# Design review: a minibinder against NimR

The chemical problem at this site is to cover a mostly nonpolar surface without stranding the polar groups scattered through it. The target is the HTH-type transcriptional regulator NimR from Thermodesulfobacteriota, and the site mixes aliphatic and aromatic side chains with a few charges and stretches of loop backbone. The structures and outcomes described here are all computed, and none is measured.

Target sequence: MDVILDMIQALDTAPLQLPVPQDERLLKITAHIIQNPACQRRLDEWGHIIGATSRTLTRLFHKETGMSFSQWRQQARLLEALRQLACGESVTSVAMNLGYDSVSAFVAMFRKNLGSTPGQYFNSPPYK

Starting binder, 88 residues: SDNIKKLLKAILKIMEEQGSSPDAIELMKKIIEAKSEEEAFELLKELIKKHPKVVYLIMSAMAQFGAKSKKNRKFAKKFYKVIDEAKQ

Computed backbone of the complex, before any changes:
């Protein structure tokens, strides 16, 4: 029972959730970010492409996902980082693949959200 | 093992609550009931190929699970590798 409660609580933890919006315009934006995690396009630029104001997209993003576009993108990048690291990509390659200008910026973001460096996250503590 | 089955059942419950397709739900049930790890991972690859939207639920669940302990991270790593293989 305690293990099941831990799993349920883990699934409810907000910092690593990636809620999928239902609005068709938001779906196009989120699908693009998922397929192109390095994308730097701002929400106002998305507004020109999709045919909506940035104010409308900002409001809908928060309403449907509970977070800002920038927060949502950071969460998507974090999830993709975990997949790439688990599959053997170097920290440098992961940072570049996710659109970070520096490895230090990526490491700081990763450590802030996950409490461990990207280099050590999947590596055993016995190395020390 | 028992911890993986409990996690998969939690994922299935979320899939049912979010209205995932009946085919995706049936595949997840087969994964939970698989007799071997190899069978479970082959079914997981099929689920990912047929229902790619489920991938982000699985990745989110694995990330939350791995954040709780280093032992959980070792386990989650196997899922990430299966996801990567299914995309080829």
């Amino acid at each position: 029972m305690d293990v099941i409660l831990d799993m349920i609580q883990a699934l409810d933890t907000a910092p690593l959730q990636l809620p999928v919006p239902q609005d068709e315009r938001l779906l196009k934006i989120t699908a693009h970010i998922i397929q192109n995690p390095a994308c730097q396009r701002r929400l106002d630029e998305w507004g020109h492409i999709i045919g909506a104001t940035s104010r409308t997209l900002t409001r809908l993003f928060h309403k449907e996902t509970g977070m800002s576009f920038s927060q949502w993108r950071q969460q998507a990048r974090l999830l993709e980082a975990l997949r790439q690291l688990a599959c053997g990509e170097s920290v440098t390659s992961v940072a570049m693949n996710l659109g970070y200008d520096s490895v230090s910026a990526f490491v700081a973001m990763f450590r802030k959200n996950l409490g461990s460096t990207p280099g050590q996250y999947f590596n055993s503590p016995p190395y020390k | 093992s028992d911890n993986i089955k409990k996690l998969l059942k939690a994922i299935l419950k979320i899939m049912e609550e979010q209205g995932s397709s009946p085919d995706a739900i049936e595949l997840m049930k087969k994964i939970i009931e698989a007799k071997s790890e190899e069978e479970a991972f082959e079914l997981l690859k099929e689920l990912i190929k047929k229902h790619p939207k489920v991938v982000y639920l699985i990745m989110s669940a694995m990330a939350q699970f791995g954040a709780k302990s280093k032992k959980n991270r070792k386990f989650a790593k196997k899922f990430y590798k299966v996801i990567d293989e299914a995309k080829q």

The binder meets the target through its helices 1, 4 and 5. Each step mutates the reference, meaning the best design so far, and is compared with it. Mutations and numbered positions always refer to the binder.

## Step 1: Y80F

Binder Y80, in helix 5, lies against target L82, R83, A86 and F122, and the mutation removes only its hydroxyl. The calculation disfavors the change, so the starting design remains the reference.

Phenylalanine keeps the same partners, while binder Q64, over in helix 4, loses its packing against target L11. The local contacts do not explain the setback.

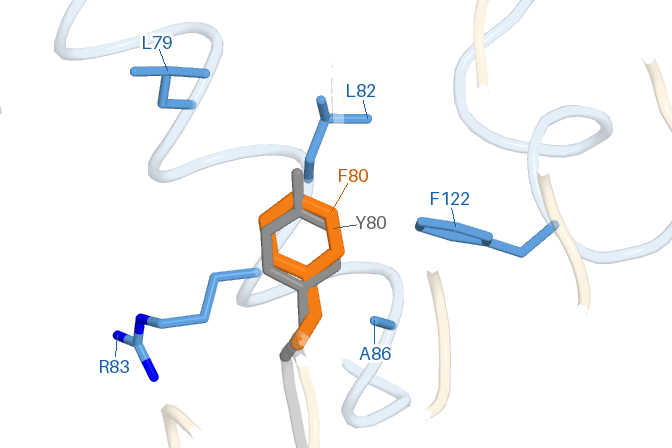
Y80F beside target L82, R83, A86 and F122, with the old side chain gray, the new one orange and target residues blue, as in all the close-ups. Throughout, dashed lines are the polar contacts of just the one model drawn; only those that persist from model to model count as bonds in the text.

## Step 2: F65R, A67V and K68L

In binder helix 4, F65 rests on target M7, A67 grazes target L16 and Y121, and K68 leans on target A10. The variant comes out far behind in the prediction and is dropped.

It has no reliable bound pose. Placing a charge beside methionine could be costly, as could a β-branched valine within the helix, but the mutations cannot be judged separately.

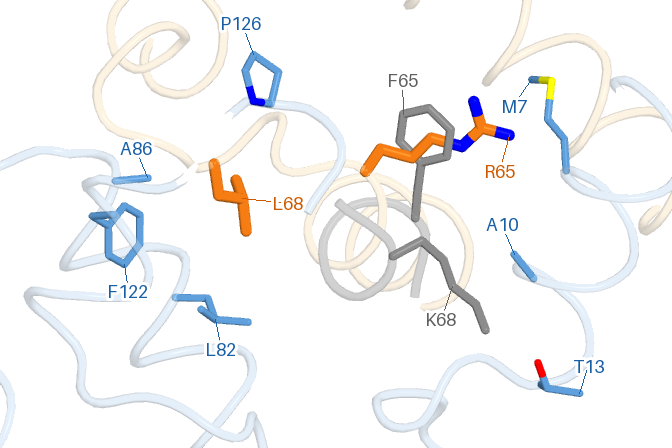
F65R and K68L, with target M7, A10, T13 and F122.

## Step 3: Y56M and K81I

Binder Y56, in helix 4, contacts target L18 and I34, while K81 in helix 5 only brushes target A86 and C87. This pair outperforms the starting design in silico and becomes the reference.

Binder M56 keeps target I34 and trades L18 for L79, and binder I81 remains a glancing contact. A flexible, nonpolar methionine may fit this aliphatic patch better than a rigid ring, though removing the lysine's charge could also contribute.

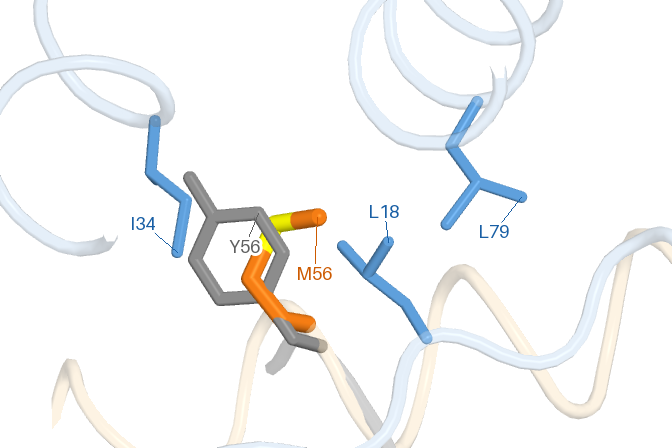
Y56M among target L18, I34 and L79.

## Step 4: N3Y, R73H and I81V

Binder N3, in helix 1, sits at the fringe of target V3 and M7. In helix 5, R73 lies against target Y121 and F122, and I81 skims target A86 and C87. The calculation strongly disfavors the combination, and the reference stands.

No trustworthy pose emerges. Arginine offers reach and a flat cationic group suited to aromatic neighbors, so the shorter histidine is a plausible culprit, though not an isolated one.

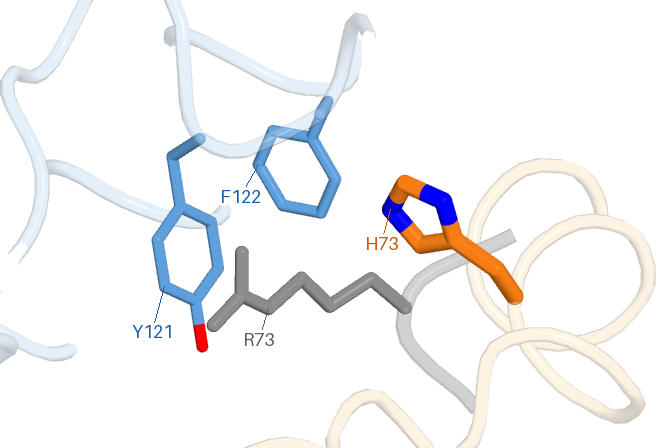
R73H laid onto the earlier design's pose, next to target Y121 and F122.

## Step 5: A10P, Y80D and I81L

Binder A10, in helix 1, lightly touches target L11. Binder Y80 covers target L82, R83, A86 and F122, with I81 at the edge by target A86 and C87. The variant underperforms by a wide margin in silico and is discarded.

Its placement on the target is uncertain. Proline can break a helix, and aspartate puts a short, charged group where a ring covered mostly nonpolar surface. Either might be enough.

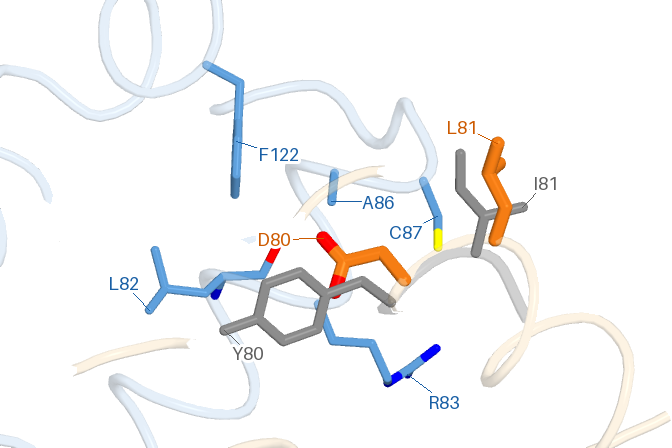
Y80D and I81L laid onto the earlier design's pose, with target L82, R83, A86, C87 and F122.

## Step 6: Q18N and S60N

Binder Q18, in helix 1, has no persistent target contact, whereas S60 in helix 4 hydrogen-bonds to the backbone of target L16. The pair comes out behind in the prediction and is not kept.

Binder N18 still has no steady partner, and N60 only grazes target L16, Q17, L18 and L79, without the hydrogen bond. Binder Q64 also loses both its packing and its backbone bond with target L11. The larger amide may sit poorly against this loop, although Q18N could play a part.

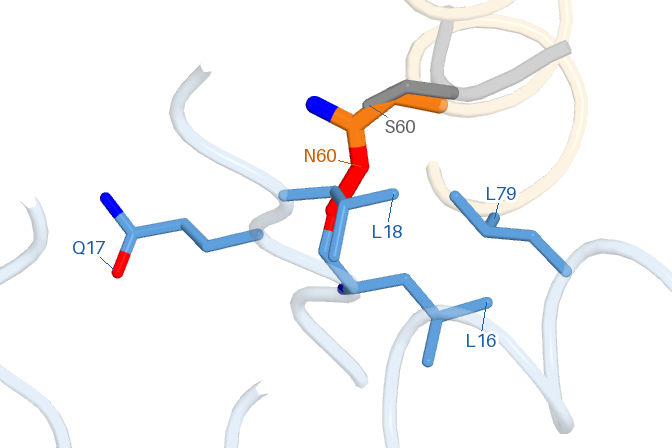
S60N near target L16, Q17, L18 and L79.

## Step 7: S60N and Q64N

Binder S60 bonds to the backbone of target L16. One turn along, Q64 contacts target A10, L11, A14 and L16 and bonds to the L11 backbone. The prediction is essentially level, leaving the reference in place.

Here binder N60 bonds to the backbone of target L16 and L18 and touches L79. Binder N64 packs against target A14 and L16 and moves its hydrogen bond to the L16 backbone. Shortening position 64 may let the loop accommodate asparagine at 60, with no net gain.

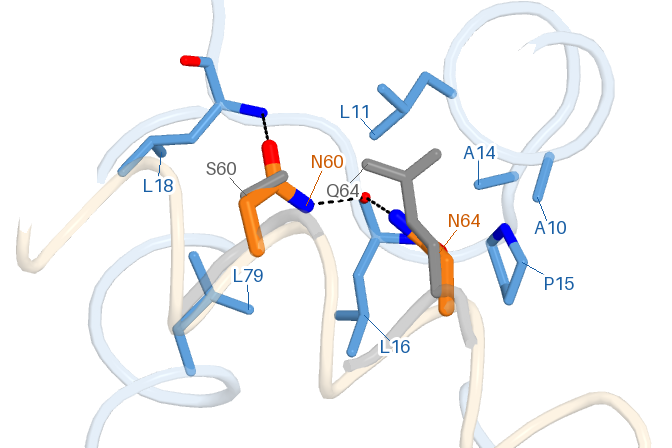
Q64N and S60N, with target L11, A14, L16, L18 and L79.

## Step 8: A63S

Binder A63, in helix 4, sits against target L16. Adding a hydroxyl here is predicted to destabilize the complex greatly, and alanine stays.

Serine still touches the same leucine, so no lost contact accounts for the result. The likely cost is burying a polar group against a side chain that cannot hydrogen-bond, perhaps compounded by serine's lower helix propensity.

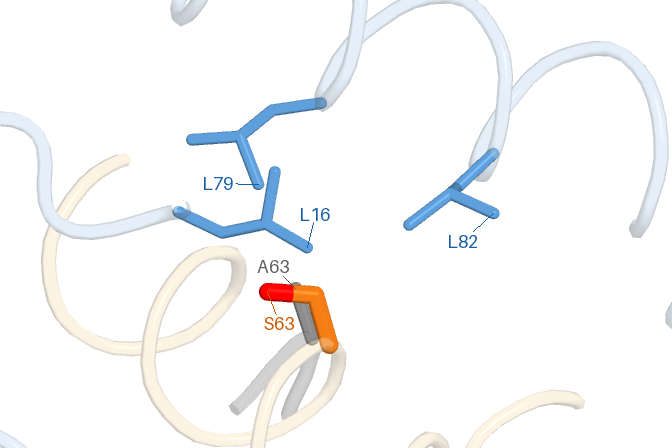
A63S with target L16, L79 and L82.

## Step 9: M59I and K68A

In binder helix 4, M59 spans target L79 and R83, and K68 touches target A10. The calculation disfavors these mutations, and neither is carried forward.

Binder I59 reaches only target L79, A68 has no lasting contact, and binder L7 comes away from target M7. Both replacements are shorter, so lost reach is a reasonable explanation, with each one's share unknown.

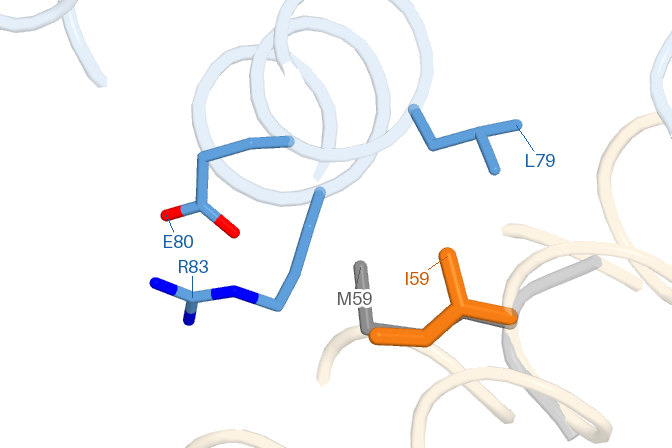
M59I beside target L79, E80 and R83.

## Step 10: K9L, K74Q and Y80F

Neither binder K9, in helix 1, nor K74, in helix 5, holds a steady contact. Binder Y80 sits on target L82, R83, A86 and F122. The variant comes out ahead in the prediction, and all three mutations enter the reference.

Binder L9 now packs against target I4, Q74 hydrogen-bonds to the backbone of target F122, and F80 keeps the tyrosine's partners. Binder A10 gains target I8, while binder L7 loses target M7 and binder Q64 loses its bond to target L11. Since Y80F alone was disfavored, the lysine replacements are the likelier source of the gain, though the background has also changed since step 1.

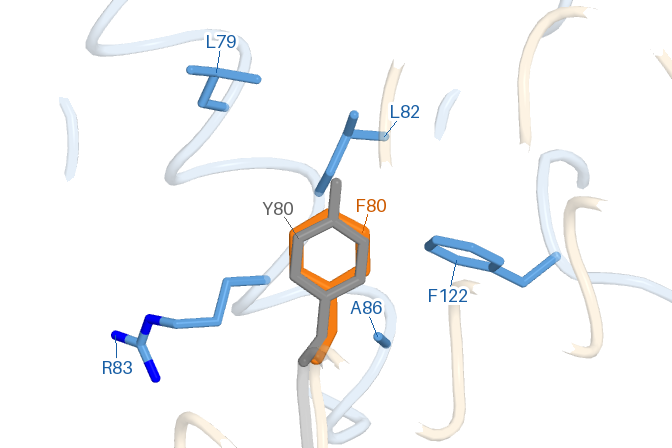
Y80F with target L79, L82, R83, A86 and F122.

## Step 11: I14K and K77L

Binder I14, in helix 1, packs against target I8, and K77 in helix 5 lies along target A86 and F122. This pair heavily underperforms in silico and is set aside.

The prediction finds no dependable pose. Lysine at 14 brings charge to a nonpolar contact, while leucine at 77 may not reproduce the reach of lysine's long chain. The step does not distinguish these explanations.

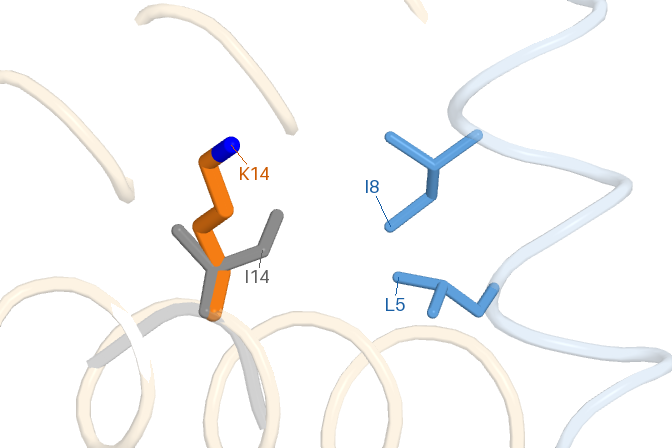
I14K laid onto the earlier design's pose, near target L5 and I8.

## Step 12: Q64N

In the current reference, binder Q64 rests on target L11 and L16. Shortening it makes no appreciable difference to the calculation, and glutamine is retained.

Asparagine contacts target A14 and L16 and bonds to the L16 backbone, while binder I81 settles against target A86. The loop seems to offer either amide a workable arrangement.

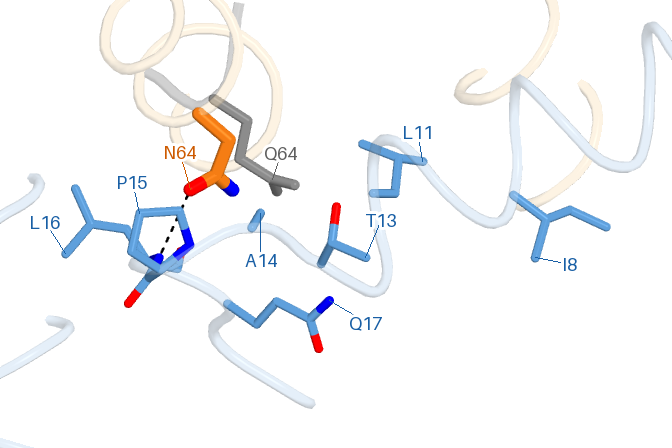
Q64N along target L11, A14, P15 and L16.

## Step 13: A63V, R73N and F80K

Binder A63 touches target L16, and binder R73 lies against target Y121 and F122, bonding to the Y121 backbone. Binder F80 covers target L82, R83, A86 and F122. The triple mutant falls far behind in the prediction and goes no further.

No convincing pose remains. Valine may crowd position 63, asparagine lacks arginine's reach, and lysine replaces a ring with a positive charge near target R83. None can be singled out.

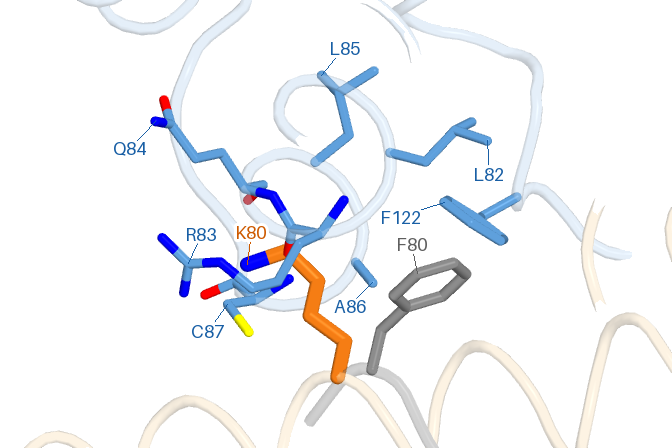
F80K laid onto the earlier design's pose, with target L82, R83, A86 and F122.

## Step 14: D84G

Binder D84, in helix 5, forms a salt bridge with target R83 and touches C87. Removing its side chain is predicted to stabilize the complex, and this variant becomes the reference.

Glycine makes only marginal contact with those residues, but binder I81 now packs against target A86. An exposed salt bridge may barely repay the cost of shedding water, and its removal may let the helix sit closer. That is a tentative reading, since the same I81 contact appeared without benefit in step 12.

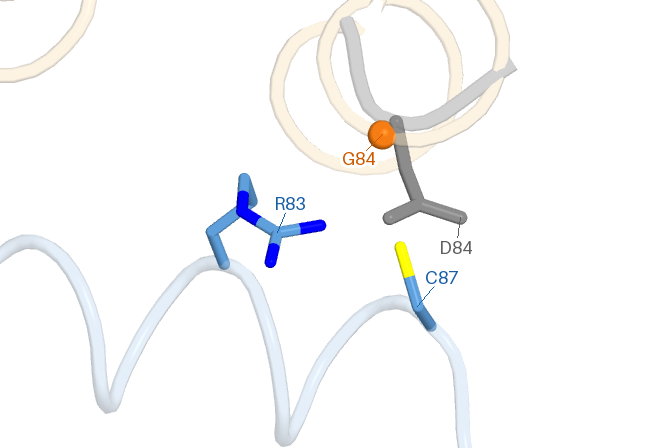
D84G opposite target R83 and C87.

## Step 15: S60N

Binder S60 still hydrogen-bonds to the backbone of target L16. Asparagine, introduced alone, is disfavored by the calculation, so serine stays.

Binder N60 loses the bond and merely skirts target L16, Q17, L18 and L79, while binder M59 loses target R83. Together with steps 6 and 7, this suggests that asparagine fits poorly while position 64 remains glutamine.

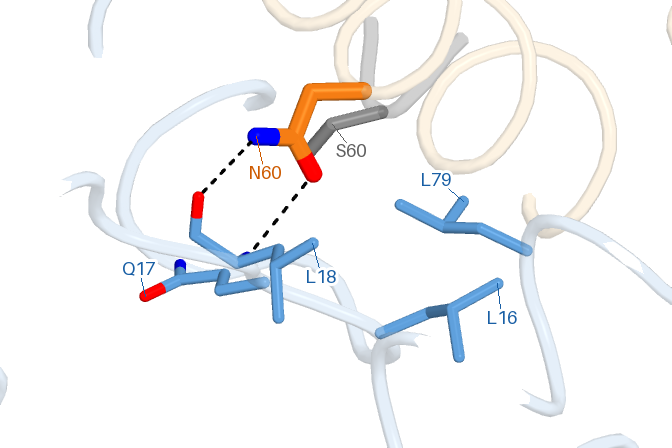
S60N alongside target L16, Q17, L18 and L79.

## Step 16: Q64N

Binder Q64 now packs against target L11 and L16 and bonds to the L11 backbone. The mutant roughly ties with the reference in silico and does not replace it.

Asparagine again contacts target A14 and L16 and bonds to the L16 backbone. One set of loop contacts apparently substitutes for the other.

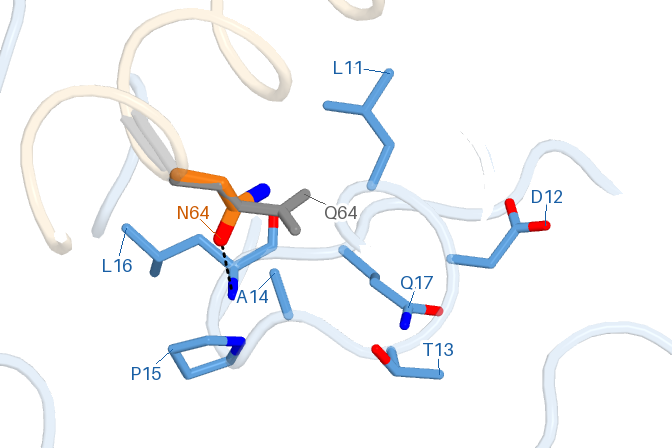
Q64N with target L11, D12, A14 and L16.

## Step 17: F80M

Binder F80 lies against target L82, R83, A86 and F122. Methionine here is predicted to destabilize the complex substantially, and phenylalanine is kept.

Binder M80 retains the other partners but loses target F122. Binder R73 also loses that ring, and binder K6 loses target V3. Nonpolar character alone seems insufficient: an aromatic ring at 80 probably holds target F122 where other binder residues can use it.

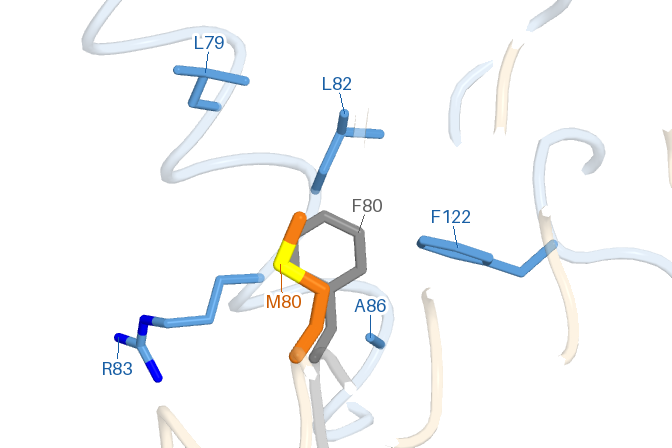
F80M among target L79, L82, R83, A86 and F122.

## What this target wants from a binder

The best design overall is the reference from step 14, carrying K9L, Y56M, K74Q, Y80F, K81I and D84G. It comes out far ahead of the starting design in the prediction, with a confidently modelled interface.

Final binder: SDNIKKLLLAILKIMEEQGSSPDAIELMKKIIEAKSEEEAFELLKELIKKHPKVVMLIMSAMAQFGAKSKKNRQFAKKFFIVIGEAKQ

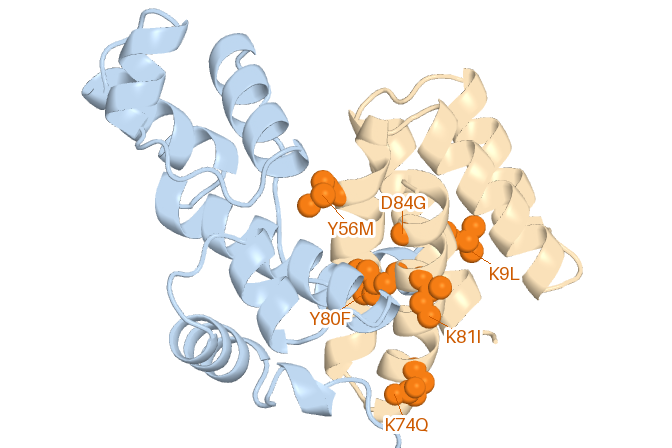
The whole final complex, with the target pale blue, the binder pale orange and side chains that differ from the start as orange spheres.

On binder helix 5, the predictions favor an aromatic ring at 80, against target L82, R83, A86 and F122. Phenylalanine is retained, although tyrosine does better in the only direct comparison. Long side chains at 73 and 77 and a backbone-bonding glutamine at 74 also engage target F122, but their support comes from combined mutations. Isoleucine at 81 meets target A86, and glycine is favored over aspartate at 84 despite the lost salt bridge. Binder K87 remains near the like charge of target R83, a possible liability that is untested.

On helix 4, the predictions favor alanine at 63 against target L16, serine at 60 for the L16 backbone, and either glutamine or asparagine at 64. The favored designs carry flexible methionines at 56 and 59, which together cover target L18, I34, L79 and R83. On helix 1, they use leucines at 7 and 9 and the chains of K6 and K13 to meet the target's nonpolar N-terminal helix.

The clearest things to avoid, by these calculations, are a hydroxyl at 63, methionine in place of the ring at 80, and asparagine at 60 alongside glutamine at 64. Charges at 14, 65 or 80, shorter residues at 73 and proline in helix 1 also warrant caution, though each appears only in company with other mutations.